Client: The target is an MGMT family protein from Candidatus Saccharibacteria: MVNNGNLQQAVYKLMSILPAEKVTTYGDLAVMAGSPGAARIVGGIAHSGPEELPWHRLVNVQGGLAIGYPGGQDAQRQLLAHDGIDCDNQYRVCDFATRRWRPKL

The starting nanobody, numbered sequentially along its chain, is: QVQLAESGGGLVQPGGSLRLSCSASGGSLRFAILGWYRQAPGKQRELVASIGGSINARTNYADSVKGRFTISRDNVEKRVYLEMNNLKPEDTAVYYCNAFRYRGNYWGQGTQVTVSS

Here is the predicted structure of the unmutated complex.
């Protein structure tokens, strides 16, 4: 059973250490936070999370940007671009395999 | 909540230089895109320059200012700067500092730059 309070704290911690040039996925965060299969809940956590965390670097498993992103996918793309992370015209992160955060363990 | 304050505007002759500064208080600028916009009388506000918040951050410039203006940021002091060289009368405008991120979009009150003979 997923505990949303414990999951939220873990997700905030993971986002705080996400390297500047990397992205992560909702599913990867769920797994790393100890709640595999909770990707939808992670999306909700990001939606209301602290604005000081790099939520713009949270993408789906195909590298796709959030359809419901505040200001739209162009706003997310603009933020990623200023981090040096380019996206294509289908709103997917370029070089996604390289950009995808794969922390040790 | 972040508050932004611009300084460094003024009256300058064509060909002159100015340095605008913007300081932040009341919150972090972490991961924000920092920018300078300008608005001349009767015109829409336009992007002048922007700079990202990461180590690998990119800069962007309006075509009309490339080679003449330089944006930079000081992460320790929470400031953003605009070095304006070879100023022209068409650069006359109110210049605004902006910080933009996930759910925050913050503006300063503006500083007047006037380029006149």
């Amino acid at each position: 059973m997923v505990n949303n309070g414990n999951l939220q704290q873990a997700v905030y911690k993971l986002m705080s250490i996400l390297p500047a040039e990397k992205v992560t996925t909702y599913g990867d965060l769920a797994v790393m936070a100890g709640s595999p299969g909770a990707a939808r809940i992670v999306g909700g956590i990001a939606h209301s999370g602290p604005e000081e965390l790099p939520w713009h670097r949270l993408v789906n498993v195909q590298g796709g940007l959030a359809i419901g992103y505040p200001g739209g996918q162009d706003a997310q793309r603009q933020l990623l671009a200023h981090d040096g992370i380019d996206c294509d015209n289908q709103y997917r992160v370029c070089d996604f395999a390289t950009r995808r955060w794969r922390p040790k363990l | 909540q972040v508050q932004l304050a611009e300084s460094g505007g003024g009256l300058v002759q064509p060909g002159g230089s100015l340095r605008l500064s913007c300081s932040a208080s009341g919150g972090s600028l972490r991961f924000a895109i920092l920018g300078w916009y300008r608005q001349a009388p009767g015109k829409q506000r336009e992007l002048v320059a922007s700079i990202g918040g990461s180590i690998n951050a990119r800069t962007n410039y309006a075509d009309s200012v490339k080679g003449r203006f330089t944006i930079s940021r000081d992460n320790v002091e929470k400031r953003v700067y605009l070095e304006m060289n070879n100023l022209k009368p068409e650069d006359t405008a109110v210049y605004y500092c902006n910080a933009f991120r996930y759910r925050g979009n913050y503006w300063g009150q503006g500083t007047q730059v006037t380029v006149s003979s």

Where does it sit?

Consultant: Across the target's helices and loops. The binder's CDR1 lies against target P54, H56, R57, Q78, L79 and H82, its CDR2 meets H82 through D86, and its CDR3 reaches A46 through W55, plus Y69, P70 and L79. All structures and binding effects here are computed estimates, untested by experiment.

Client: Is the Y106V variant a stronger binder?

Consultant: No, it's predicted to bind about as well. In CDR3, valine gives up tyrosine's hydrogen bond to target E51, and binder G104 loses its own. Binder F31 and F100 gain packing, which may compensate. The starting sequence remains the working design.

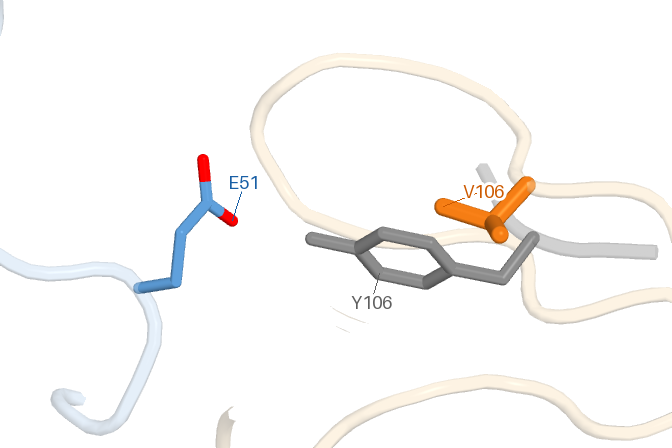
Y106V near target E51, with the old side chain gray, the new one orange and target residues blue. These views use one predicted model apiece and draw its polar contacts as dashes; a bond that most other predictions lack is treated as absent in the text.

Client: What's the effect of R58Y on binding?

Consultant: Negative, as modeled. This CDR2 arginine makes a backbone hydrogen bond with target H82, rests on G84 and forms a salt bridge with D86. Tyrosine lacks the charge for that bridge, and the variant has no reliable pose.

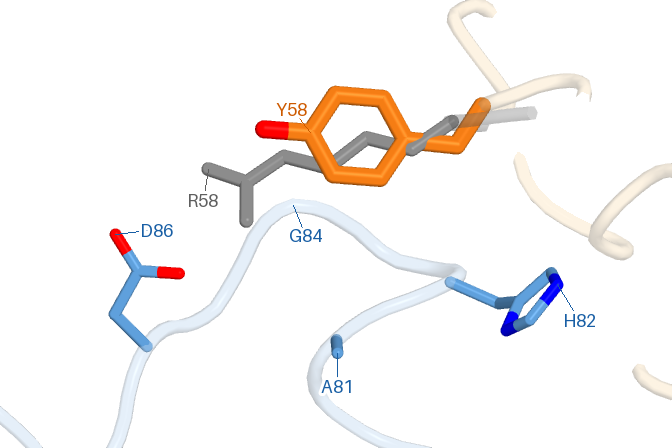
R58Y beside target H82, G84 and D86.

Client: Can R103I be regarded as beneficial?

Consultant: No, it's predicted to be severely detrimental. Binder R103, in CDR3, hydrogen-bonds to the backbone of target H47 and G49. Isoleucine's side chain cannot donate such bonds, which may be why the model can't place this design confidently.

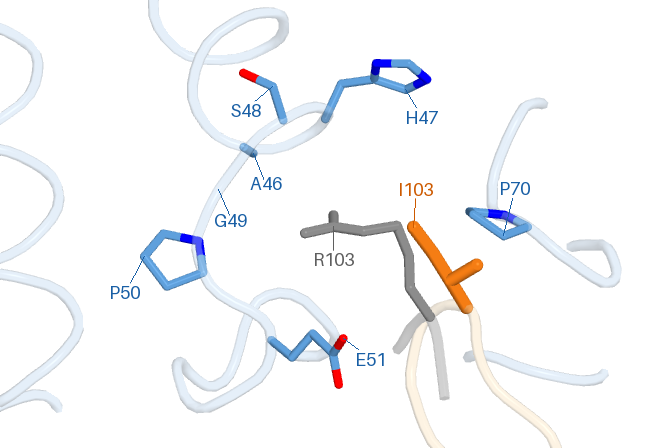
R103I near target H47, G49 and E51.

Client: Should R103D be considered a downgrade from the working design?

Consultant: Yes, a predicted downgrade, though milder than isoleucine, and again the pose is uncertain. Aspartate is polar, but short and negative. Both results suggest that this stretch of target backbone favors a long hydrogen-bond donor.

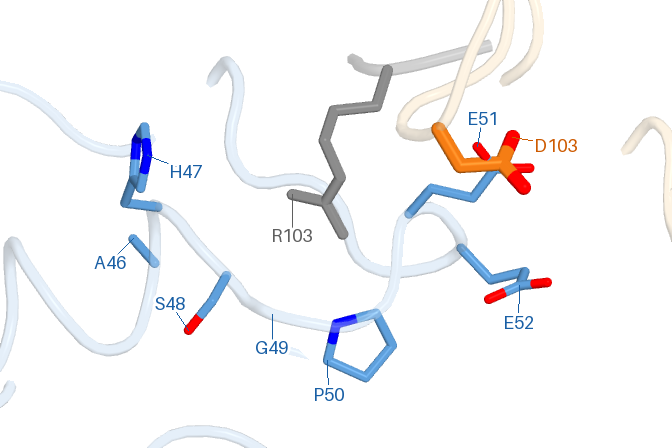
R103D laid onto the earlier design's pose, near target H47, G49 and E51.

Client: Would S54Y hurt how the binder sticks?

Consultant: Yes, it's predicted to hurt. The small CDR2 serine nestles against target D83. An aromatic ring may be too bulky there, but without a dependable pose that is only an inference.

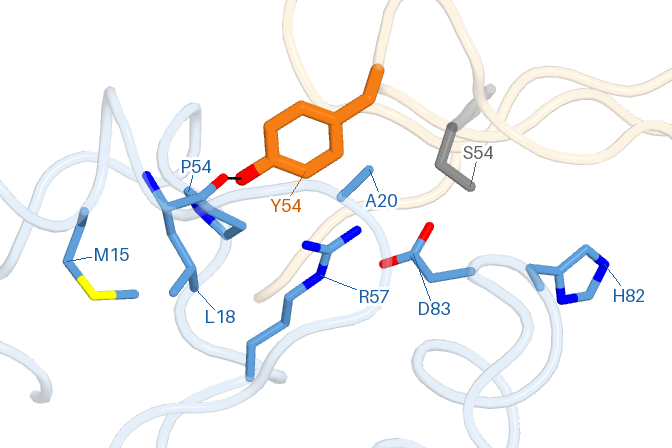
S54Y among target R57, H82 and D83.

Client: Is the R58A variant a stronger binder?

Consultant: No, it's predicted to be far weaker, with no settled pose. Alanine keeps the backbone but cannot reach target D86. Since tyrosine also loses ground, arginine's length and charge probably both matter.

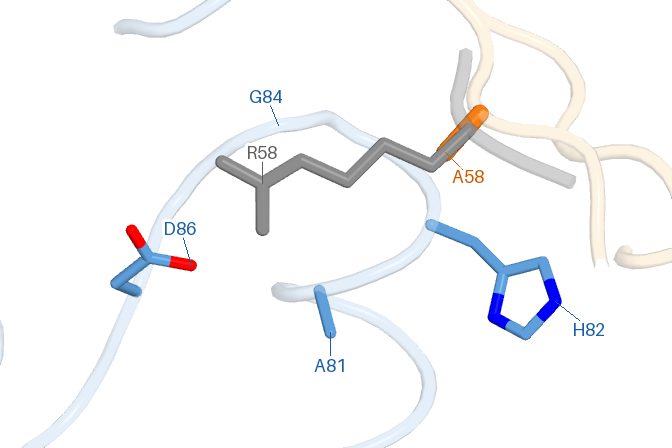
R58A beside target H82, G84 and D86.

Client: What's the effect of G52L?

Consultant: Strongly negative, by prediction. This CDR2 glycine only grazes target H82, so its contacts explain little, and the variant's placement is unresolved. Leucine might crowd the site or disturb a loop shape that needs glycine.

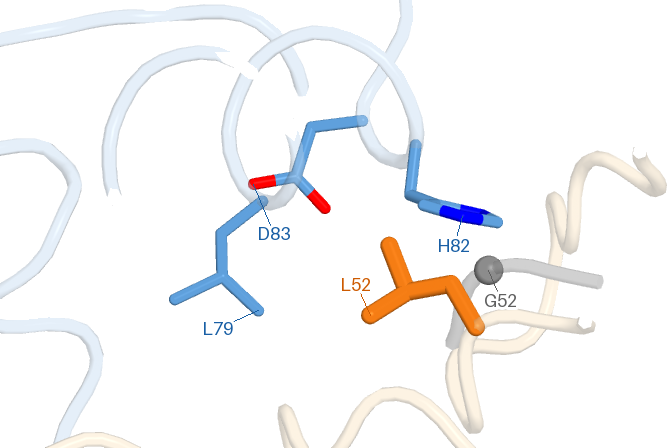
G52L near target L79, H82 and D83.

Client: Is S50T beneficial for engaging the target?

Consultant: No, it's expected to be inconsequential. Threonine keeps the CDR2 serine's hydroxyl and its hydrogen bond to target H82. It also leans on that histidine, without evident benefit, so serine stays.

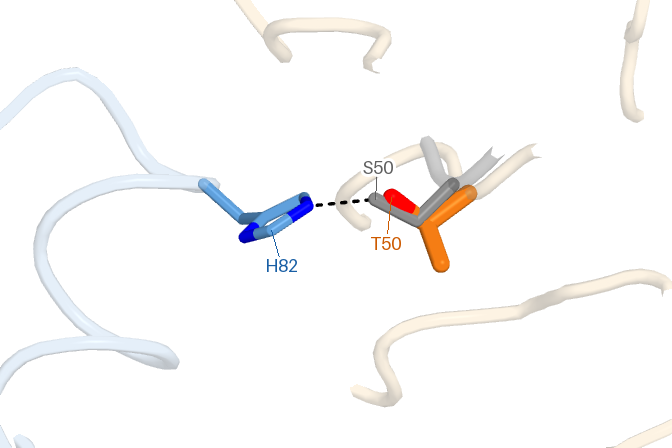
S50T beside target H82.

Client: Is G52L+N56L+Y102F a downgrade?

Consultant: Yes, a large predicted downgrade, with no trustworthy pose. Binder N56, in CDR2, only brushes target E21. Y102, in CDR3, hydrogen-bonds to the backbone of target A46 and H47 and packs against W55, Y69 and P70; phenylalanine keeps the ring but drops the hydroxyl. G52L is very damaging alone, so the other replacements can't be judged here.

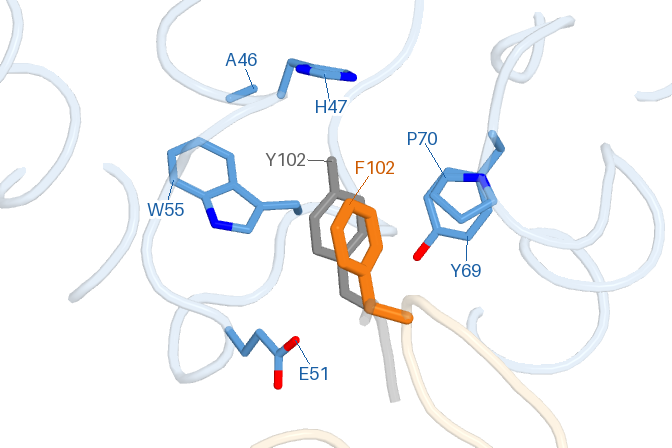
Y102F near target A46, H47, W55, Y69 and P70.

Client: Would Y102W hurt?

Consultant: No, the prediction shows no real effect. Tryptophan still lies against target W55 and Y69, though the bonds to A46 and H47 and the P70 contact disappear. Binder I33 also loses target Q78, and binder G104 its bond to E51. Aromatic packing may be the main job here. Tyrosine stays.

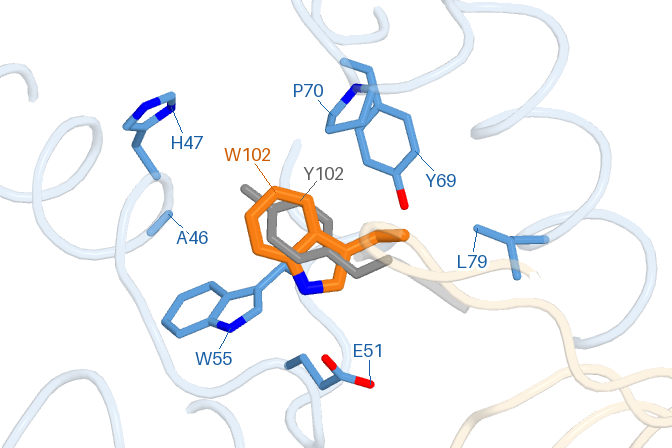
Y102W near target A46, H47, W55, Y69 and P70.

Client: Is the F100Y variant a stronger binder?

Consultant: No, its modeled binding is about the same. Either ring at this CDR3 position rests on target L79, and the added hydroxyl finds no steady partner. The working design keeps phenylalanine.

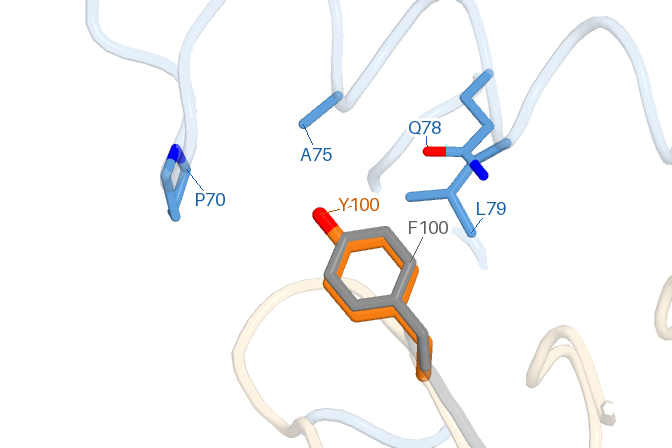
F100Y near target A75, Q78 and L79.

Client: What does G104L do to binding?

Consultant: The predicted effect is negative. This CDR3 glycine bonds through its backbone to target E51, and the leucine variant can't be placed with confidence. Other designs lose that bond harmlessly, so crowding or restricted loop geometry is the likelier cause.

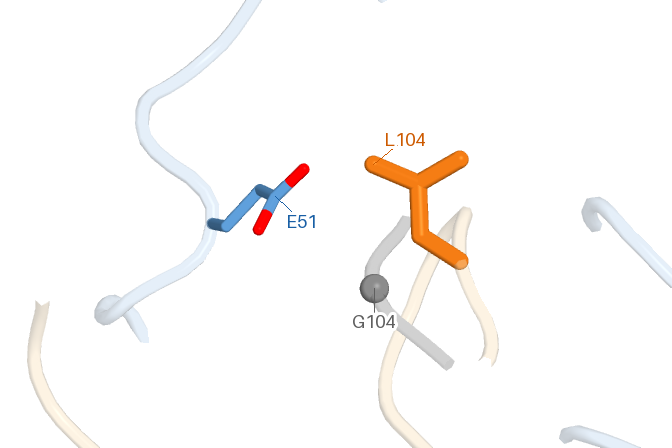
G104L beside target E51.

Client: Can S54N+F100M+Y106R be regarded as beneficial?

Consultant: No, it's computed to make little difference. Binder N54 keeps the packing on target D83 and adds hydrogen bonds to its backbone and to R57. Methionine covers target L79 as phenylalanine does, and R106 turns the hydrogen bond with target E51 into a salt bridge. Binder I33 loses target Q78. The new polar contacts bring no net gain, and none of these replacements is kept.

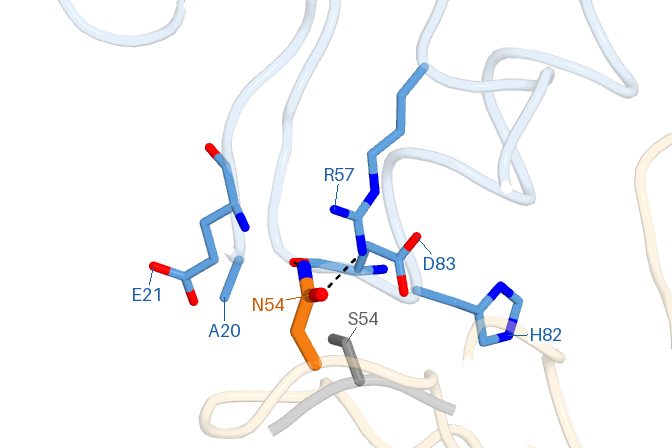
S54N near target R57 and D83.

Client: Should F31D+R101L+G104E be considered a downgrade?

Consultant: Yes, a steep one in the model, which finds no convincing pose. The binder loses the CDR1 ring that lies on target P54, H56 and R57, and the CDR3 arginine that pairs with E51. It also gains two acids near target E51 and E52. Repulsion is plausible, but no single replacement can be blamed.

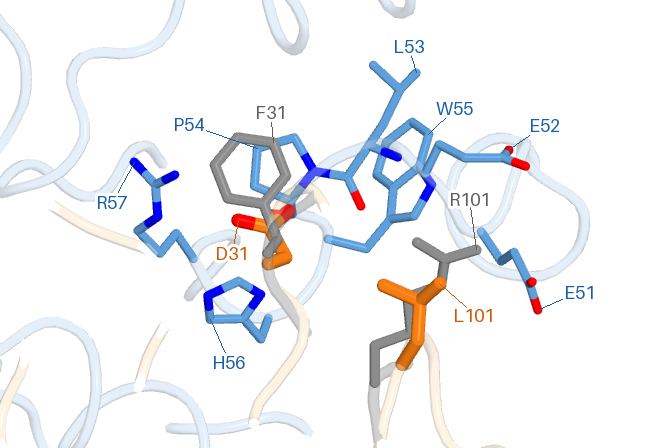
F31D and R101L laid onto the earlier design's pose, along target E51 through R57.

Client: Would F31Y+I33L+Y106L hurt?

Consultant: No, it's actually predicted to help, and it becomes the working design. In CDR1, Y31 keeps target P54 and H56, trading R57 for E52 and L53, while L33 keeps Q78 and H82 but leaves L79. L106 has no stable contact. Binder F100 spreads onto target A75 and Q78, and the backbone bond to E51 passes from binder G104 to Y102. The three replacements share the credit, since none is tested alone.

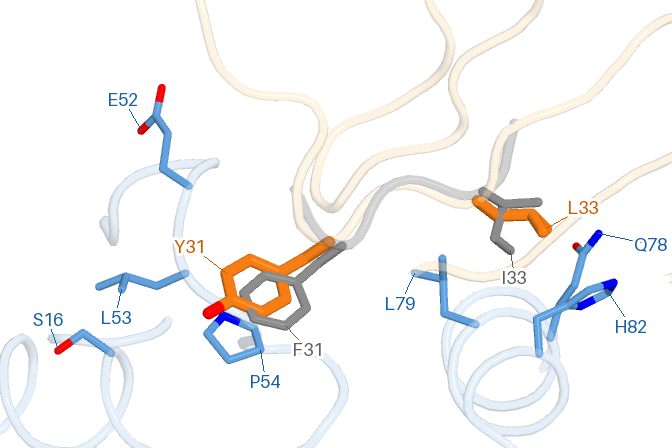
F31Y and I33L near target E52, L53, P54, Q78, L79 and H82.

Client: Is the S28P+R30K+R101Q variant a stronger binder?

Consultant: No, it's predicted to be weaker than the new working design. In CDR1, proline rests on target E52, which serine only skims, and position 30 makes no lasting contact either way. Q101 scarcely reaches target E51, where arginine packs, and binder R103 exchanges packing on E51 for P70. A looser hold on E51 could explain the loss, though the replacements aren't separated.

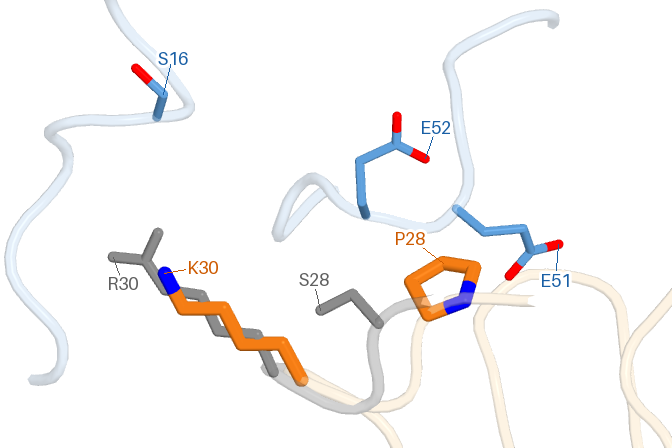
S28P and R30K near target S16, E51 and E52.

Client: What's the effect of L33A?

Consultant: Strongly positive, as predicted, so it is carried forward. Alanine keeps target H82 and releases Q78. Binder F100 now reaches H82, R101 forms a salt bridge with target E51, and R103 gains P70. The smaller side chain probably gives CDR3 room to settle against the target.

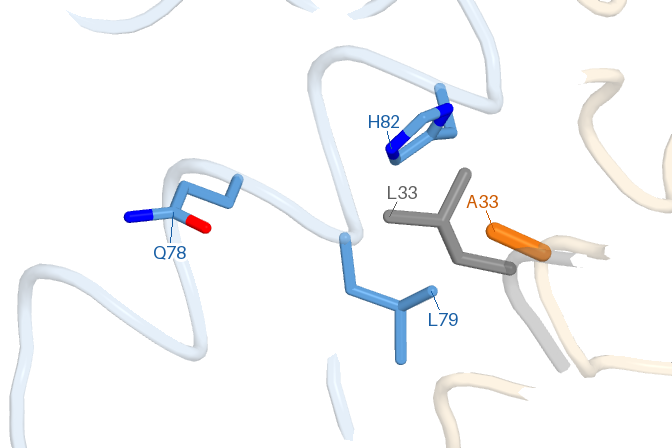
L33A near target Q78, L79 and H82.

Client: Which design comes out best overall?

Consultant: The one carrying F31Y+I33A+Y106L relative to the start, with much better predicted binding and a confidently modeled interface: QVQLAESGGGLVQPGGSLRLSCSASGGSLRYAALGWYRQAPGKQRELVASIGGSINARTNYADSVKGRFTISRDNVEKRVYLEMNNLKPEDTAVYYCNAFRYRGNLWGQGTQVTVSS

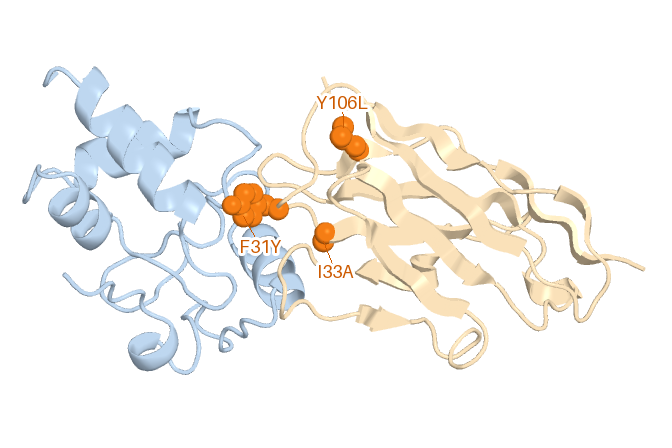
The whole final complex, with the target pale blue, the binder pale orange and side chains differing from the start as orange spheres.

Client: What does this target want from a binder?

Consultant: The predictions favor arginine at binder 58, for target D86, and at 103, for the backbone of target H47 and G49 and the charge of E51. R101 also pairs with E51, though its contribution isn't isolated. They favor aromatics at binder 31, over target E52 through P54, and at 102, against W55 and Y69. A hydrophobic side chain at binder 100 covers target L79, and a small alanine at 33 appears to let it reach H82 too. Binder 50 accepts serine or threonine, and 106 needs no target contact.

The predictions argue against replacing R58 or R103, putting leucine in place of G52 or G104, or placing a large ring at 54, where a compact polar residue fits. More tentatively, they discourage acids facing target E51 and E52.